# Residue replacements in a nanobody against a Lactobacillaceae reductase

The target was a reductase from Lactobacillaceae.

Target sequence: MLFKYKDDYQKIVYDLLSLVPNMDKMDRITDEIDWYQDDDSRNFYLWKDQNDNWSGLLGVEDKEQNLLIRRLILVPEMFTLPNCFKMLDELEKIDLGKKIVGSLETAKVCEEWEQAQNE

Starting nanobody sequence: QVQLVETGGGLVQPGGSLKLSCAASGSDIDDYVMGWYRQAPGKQRELVATMRGDFPTNSEDSVKGRFTISRDNAKNTVYLQMNSLKPEDTAVYYCNAIDYYNPSDQYWGQGTQVTVSS

The predicted pose of the binder on its target:
Amino acid sequence: MLFKYKDDYQKIVYDLLSLVPNMDKMDRITDEIDWYQDDDSRNFYLWKDQNDNWSGLLGVEDKEQNLLIRRLILVPEMFTLPNCFKMLDELEKIDLGKKIVGSLETAKVCEEWEQAQNE
Amino acid sequence: QVQLVETGGGLVQPGGSLKLSCAASGSDIDDYVMGWYRQAPGKQRELVATMRGDFPTNSEDSVKGRFTISRDNAKNTVYLQMNSLKPEDTAVYYCNAIDYYNPSDQYWGQGTQVTVSS
């Protein structure tokens, strides 16, 4: 289940961003959080798993016709393709007007997700 | 593409300890979500422990406090330290790597047998 970022969640977002390869330096994570806060088109969504734990993070940029997935992050124990698909399915339900597209880092997951929907 | 080889399994008495190793080659383990799984006879393969970077490691409830996953990046190797072993820990233990950027790409070792018996 997806939840839009609130200031109370800053520590959770920090911890989840540390999962990105080479992102564990404090300045890079803080810089990314600030970058999302500087523009209303960029939003974080937190994901709760079936056990009610904060287990995922989507970084999304709202473009004119597309919703660009900049970050798709799951904690190690939940890091599966089906769970990635659940996060994208839930995002699609929240923002039914725009096509979800991947960034360079999320392109393969988004392509796999799109193919699975067309079957 | 990464290749994984587990070592360190064997026969041990209840209460004993073992340290499993998973040597990776072909790719840097820093690009993967690394995990240990186990499969007991007649049961499904189950997650034991996982790790990614410096994010806190997670262990299955049945092994929590007894098993610790760790890594040595210089050796491109992941470990499972197993303490206070019980007969119910008897299983084949598998190392797993999931590509961080392409989670449909998963890699498994051949497994190492751990037997805990009096």

All structures and binding effects reported here were predicted by computation, and none was measured.

## 1. Ser104Trp

Ser104 in the binder's CDR3, which only grazed target Leu81 and Glu112, was replaced with tryptophan. This was predicted to weaken binding greatly, so the starting design remained the parent, the best design so far. The variant could not be placed reliably on the target, perhaps because this site lacked room for an indole ring.

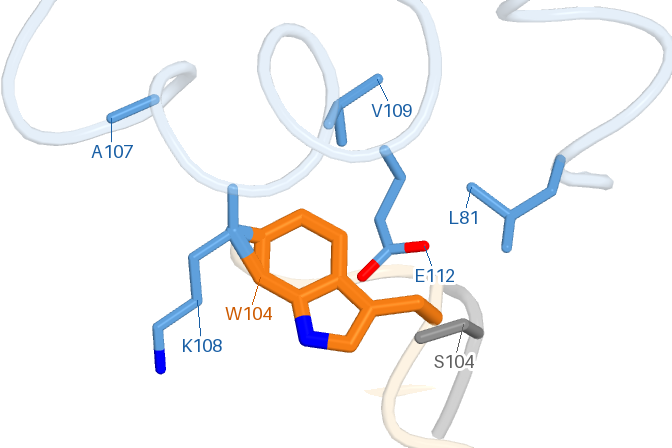
Ser104Trp near target Leu81, Lys108 and Glu112, with the old side chain gray, the new one orange and target residues blue. These views use one predicted model apiece and draw its polar contacts as dashes; some don't hold up in repeat predictions, and the text doesn't count them.

## 2. Arg52Leu and Tyr101Leu

Leucine replaced two binder residues. Arg52 in CDR2 had hydrogen-bonded to the backbone of target Leu19 and rested against Leu19, Pro21 and Pro76, while Tyr101 in CDR3 had touched target Pro21 and Glu105. The variant was far less likely to bind, by the model, and was dropped. No dependable complex emerged. Losing the hydrogen bond, the aromatic ring or both could have been responsible.

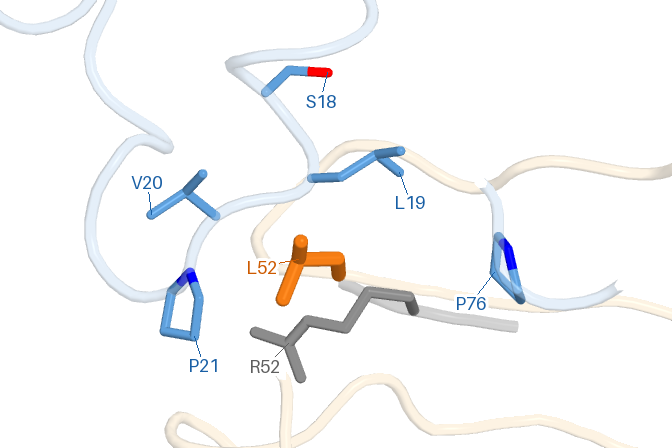
Arg52Leu beside target Leu19, Pro21 and Pro76.

## 3. Asn58Tyr and Tyr101Asn

Binder Asn58, which lay against target Glu77, became tyrosine, and binder Tyr101, on target Pro21 and Glu105, became asparagine. A much weaker binder was expected, and the parent was kept. The binding mode was uncertain. Asparagine cannot cover a proline as an aromatic ring does, although the added bulk at position 58 may also have mattered.

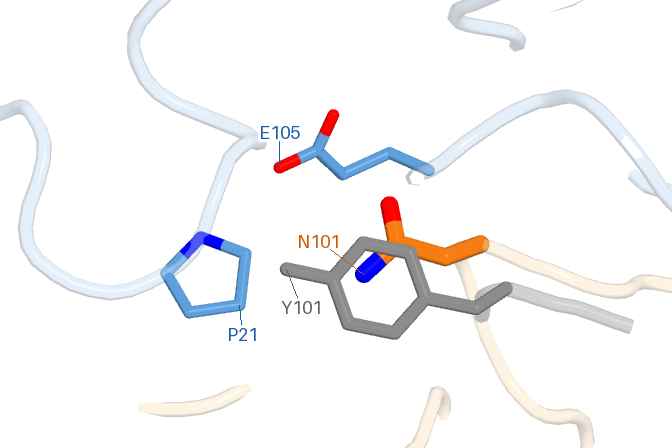
Tyr101Asn with target Pro21 and Glu105.

## 4. Thr50Ile, Phe55Leu and Asn58Tyr

This step altered CDR2, where Thr50 had touched target Pro76, Phe55 had covered target Asp15, Leu19, Val75 and Pro76, and Asn58 had met target Glu77. Together the replacements were predicted to weaken binding sharply, and none was retained. The model found no convincing arrangement. Removing the broad ring at position 55 was one plausible cause, but it was not tested alone.

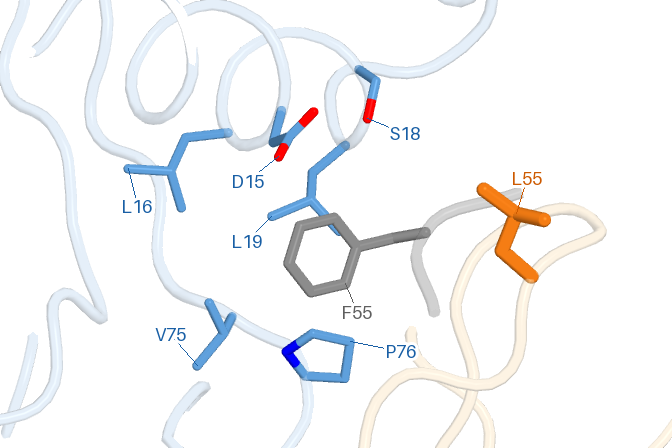
Phe55Leu, laid onto the parent's pose, near target Asp15, Leu19, Val75 and Pro76.

## 5. Asp31Phe, Phe55Tyr and Pro103Val

Each CDR received one replacement. Binder Asp31 had no consistent target contact, Phe55 lay on target Asp15, Leu19, Val75 and Pro76, and Pro103 touched target Phe79, Leu81 and Val109. The variant was expected to be a stronger binder and became the parent.

The new Phe31 reached target Pro21, and Tyr55 kept the neighbors of the old ring. Val103 met target Phe79, Thr80 and Leu81, while binder Tyr100 lost touch with Phe79. Aromatic rings pair well with proline, so Phe31 may have helped, but this step could not apportion the gain.

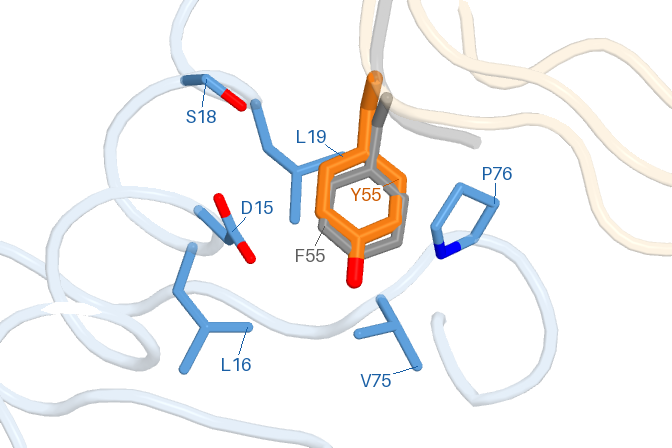
Phe55Tyr among target Asp15, Leu19, Val75 and Pro76.

## 6. Tyr55Phe

Binder Tyr55, in contact with target Asp15, Leu19, Val75 and Pro76, was returned to phenylalanine. By the model, this made binding far less likely, and tyrosine stayed. The phenylalanine touched only target Ser18 and Leu19. Alongside Phe31 and Val103, the hydroxyl therefore seemed to help seat the ring, although it showed no hydrogen bond to the target in the parent.

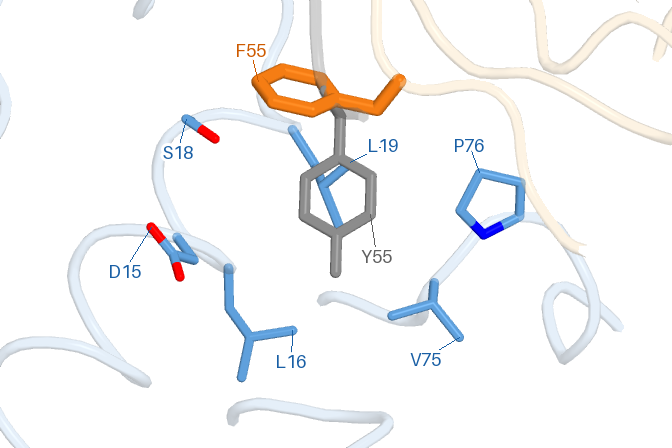
Tyr55Phe with target Asp15, Ser18, Leu19, Val75 and Pro76.

## 7. Tyr100Asn

Asparagine replaced Tyr100 in CDR3, which had lain across target Leu19, Val20 and Pro21. Binding was predicted to weaken greatly, and the parent stood. No trustworthy pose was obtained. A short polar amide was probably a poor substitute for a large ring on this nonpolar patch.

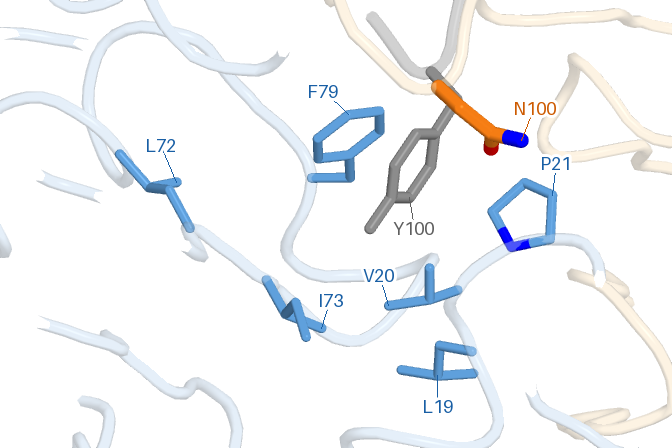
Tyr100Asn near target Leu19, Val20, Pro21 and Phe79.

## 8. Asp30Asn, Tyr55Phe and Tyr101Asn

In the parent, Asp30 brushed target Pro21, Tyr55 covered the patch around target Leu19 and Pro76, and Tyr101 met target Pro21 and Glu105. With all three replaced, the design was expected to be a far weaker binder and was set aside. Its position on the target was unresolved. Tyr55Phe alone had already been very costly, so little could be inferred about the other replacements.

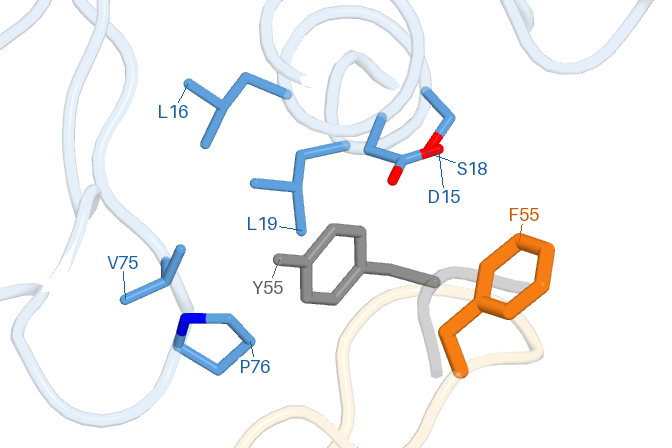
Tyr55Phe, overlaid on the parent's pose, beside target Asp15, Leu19, Val75 and Pro76.

## 9. Tyr101Met

Binder Tyr101, against target Pro21 and Glu105, was changed to methionine. The model rated the variant much less likely to bind, and it was discarded. It had no well-defined placement. This single replacement suggested that a flexible hydrophobic chain could not stand in for tyrosine's flat ring and polar tip.

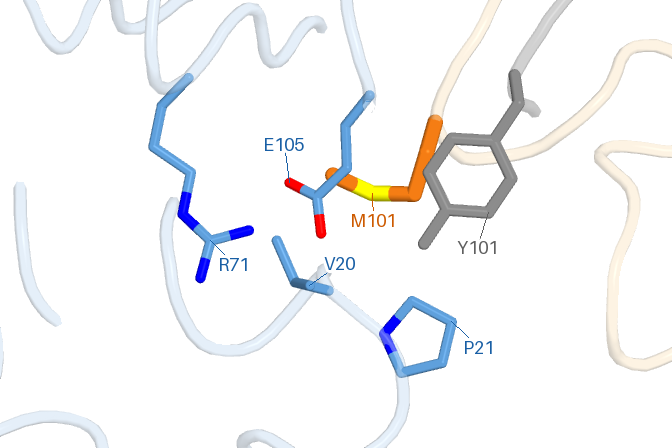
Tyr101Met with target Val20, Pro21, Arg71 and Glu105.

## 10. Arg52Met, Tyr101Phe and Val103Ile

Before replacement, binder Arg52 hydrogen-bonded to the target Leu19 backbone and touched Leu19 and Pro21. Tyr101 met target Pro21 and Glu105, and Val103 met target Phe79, Thr80 and Leu81. The combination was predicted to weaken binding and was not adopted.

Phe101 and Ile103 preserved their predecessors' contacts, whereas Met52 lay against target Leu19, Pro76 and Phe79 without a hydrogen bond. Elsewhere in the binder, Tyr100 regained target Phe79, Tyr55 left target Asp15, and Asp54 was no longer near target Asp24. The missing hydrogen bond was a likely cost, though not an isolated one.

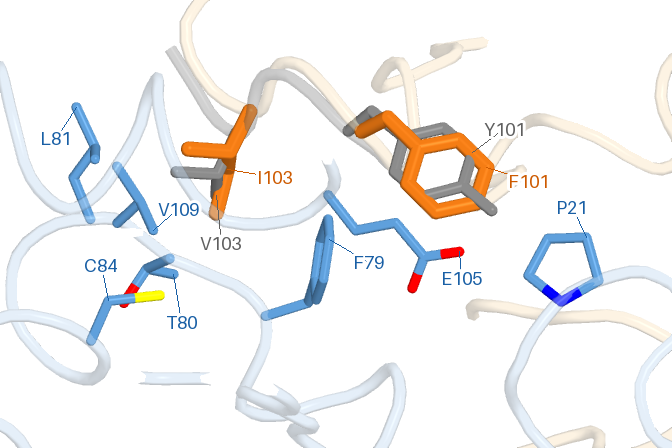
Val103Ile and Tyr101Phe near target Pro21, Phe79, Thr80, Leu81 and Glu105.

## 11. Thr57Val

Thr57 in CDR2, which had no lasting contact with the target, became the similarly shaped but nonpolar valine. This design was more likely to bind, by the model, and took over as parent.

Val57 and binder Thr50 now touched target Glu77, and binder Tyr100 recovered target Phe79. Binder Leu47 and Tyr55 lost target Glu77 and Asp15, respectively, and binder Asp54 no longer sat close to the like-charged target Asp24. Better packing and less repulsion may both have contributed.

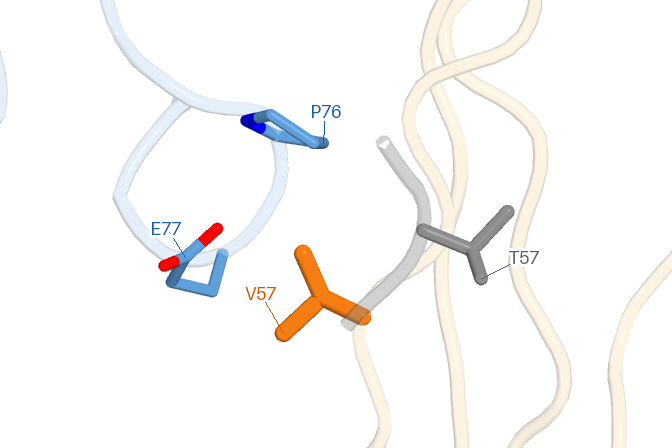
Thr57Val beside target Pro76 and Glu77.

## 12. Tyr101His, Asn102Gly and Ser104Tyr

These replacements fell in CDR3, where Tyr101 had touched target Pro21 and Glu105, Asn102 had leaned on target Lys108, and Ser104 by now hydrogen-bonded to target Glu112. The variant was expected to be a much weaker binder, leaving the parent unchanged. No credible complex was modelled. A smaller ring, a looser backbone at glycine or crowding at position 104 could each have played a part.

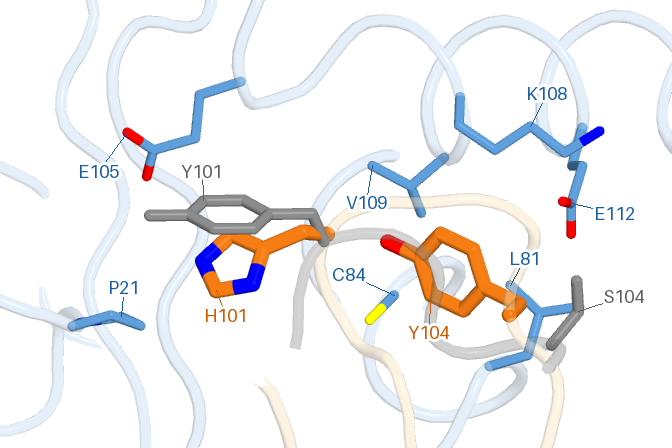
Ser104Tyr and Tyr101His, laid onto the parent's pose, with target Pro21, Leu81, Glu105 and Glu112.

## 13. Asp30Tyr, Asn102Ala and Val103Leu

Binder Asp30 had skimmed target Pro21 and Asn22, Asn102 had contacted target Lys108, and Val103 had sat on target Phe79, Thr80 and Leu81. Replacing them was predicted to weaken binding severely, so the parent was retained. The pose was too uncertain for contacts to explain the loss.

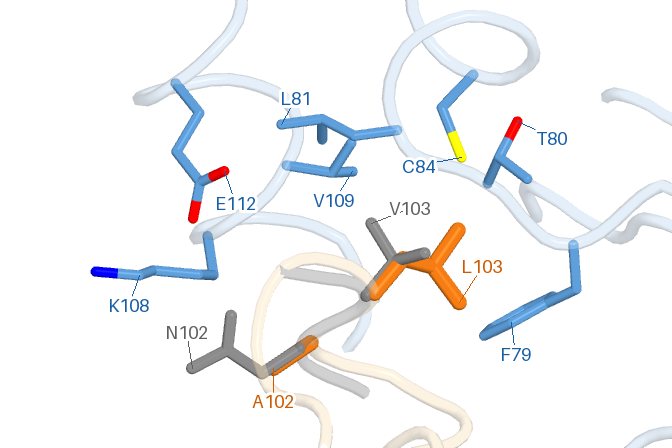
Val103Leu and Asn102Ala, superimposed on the parent's pose, near target Phe79, Thr80, Leu81 and Lys108.

## 14. Phe31Pro, Val33Ile and Thr50Glu

In CDR1, Phe31 had rested on target Pro21 and Val33 on target Pro76 and Phe79, while Thr50 in CDR2 had touched target Pro76 and Glu77. By the model, the replacements left the design far less likely to bind, and they were dropped. It could not be positioned with confidence. Glu50 may have repelled target Glu77, but the lost ring or the larger residue at position 33 could also have hurt.

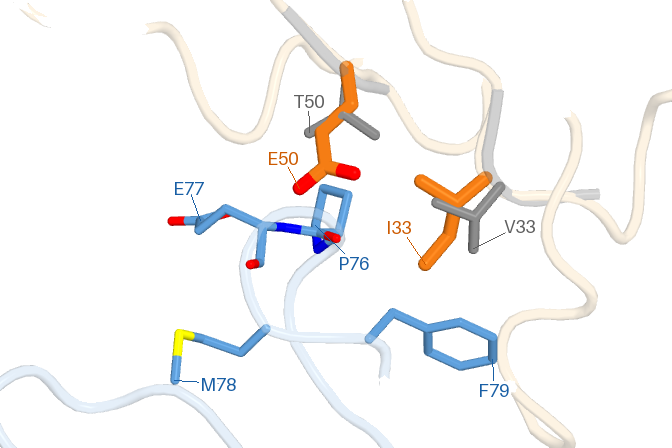
Val33Ile and Thr50Glu, laid onto the parent's pose, beside target Pro76, Glu77 and Phe79.

## 15. Pro56Ala and Asn58Thr

Pro56 and Asn58 in CDR2, neither in steady contact with the target in this parent, became alanine and threonine. The pair was predicted to strengthen binding greatly and was carried forward.

Neither new residue engaged the target consistently, but binder Tyr55 now lay against target Glu77 and hydrogen-bonded to it. The benefit thus appeared indirect. Releasing proline's backbone constraint, adding a β-branched threonine or both may have let the loop present the tyrosine more favorably.

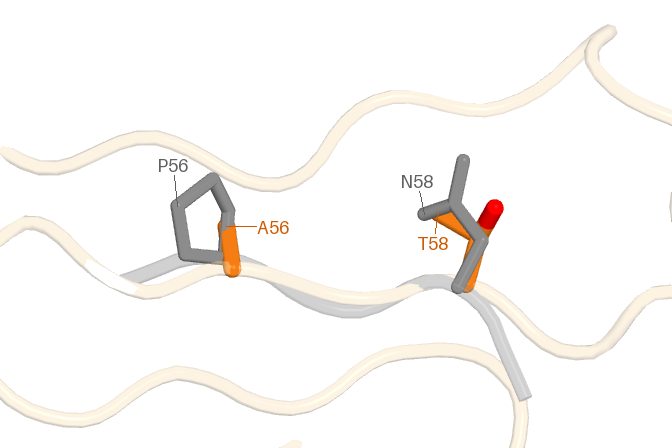
Pro56Ala and Asn58Thr, with no target residue near enough to be drawn.

## 16. Thr50Phe

Phenylalanine replaced binder Thr50, which had adjoined target Pro76 and Glu77. A far weaker binder was expected, and threonine was kept. The variant lacked a reliable pose, possibly because the ring was too large for the space against this target loop.

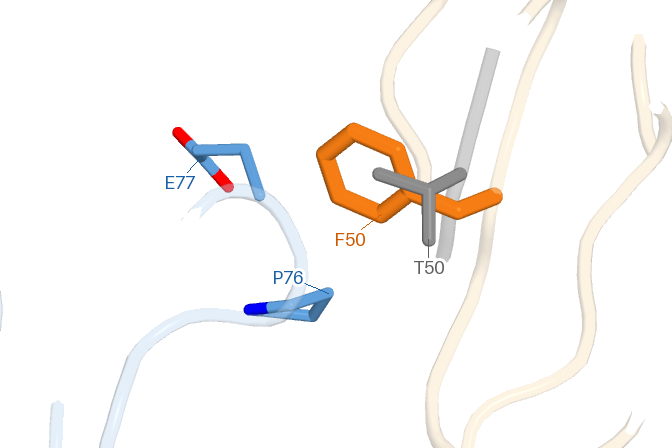
Thr50Phe with target Pro76 and Glu77.

## 17. Phe31Leu and Asp54Glu

Binder Phe31, on target Pro21, became leucine, and binder Asp54, without a regular target contact, became glutamate. The variant was about as likely to bind as the parent, by the model, and was not adopted. Leu31 only grazed Pro21, and Glu54 gained no stable contact. Unless the replacements offset each other, close packing at position 31 seemed to matter little.

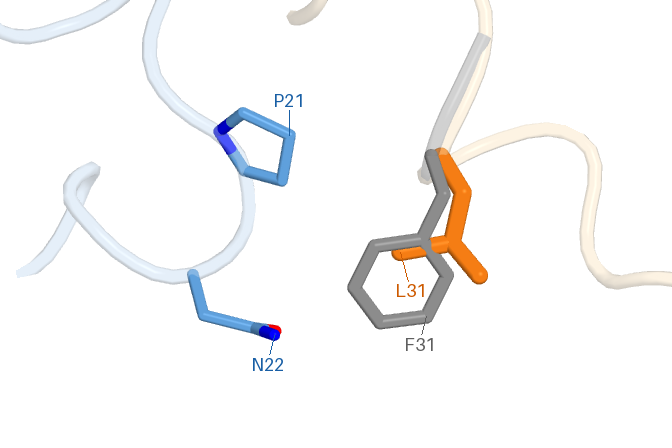
Phe31Leu near target Pro21 and Asn22.

## Final design and the target's preferences

The best design came from step 15 and carried Asp31Phe, Phe55Tyr, Pro56Ala, Thr57Val, Asn58Thr and Pro103Val. It was expected to be a far stronger binder than the starting nanobody, and its interface was modelled with confidence.

Final sequence: QVQLVETGGGLVQPGGSLKLSCAASGSDIDFYVMGWYRQAPGKQRELVATMRGDYAVTSEDSVKGRFTISRDNAKNTVYLQMNSLKPEDTAVYYCNAIDYYNVSDQYWGQGTQVTVSS

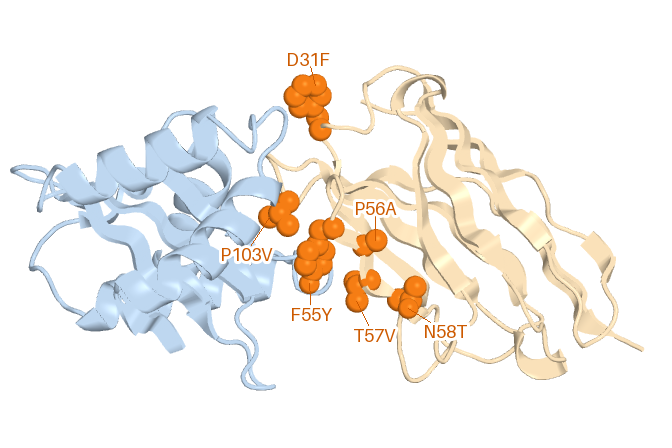
The final complex, with the target pale blue, the binder pale orange and side chains that differ from the start as orange spheres.

The predictions favored a binder that laid tyrosines over the target's proline-bearing loops. Tyr55 covered target Leu19, Val75 and Pro76 and hydrogen-bonded to Glu77, Tyr100 spanned target Val20, Pro21 and Phe79, and Tyr101 met target Pro21 and Glu105. A single replacement at any of these positions sharply weakened predicted binding.

Around them, the favored design placed aliphatic Val33, Ile98 and Val103 against target Phe79, with hydrogen bonds from Arg52 to the target Leu19 backbone and from Ser104 to target Glu112. In CDR2, the model preferred valine at position 57 and the Ala56 and Thr58 pair, which seemed to act through loop shape. Positions 31 and 54 appeared to tolerate conservative changes. The predictions argued against large rings in place of binder Thr50 or Ser104, against replacing these tyrosines and, less certainly, against giving up Arg52 or putting an acidic residue beside target Glu77.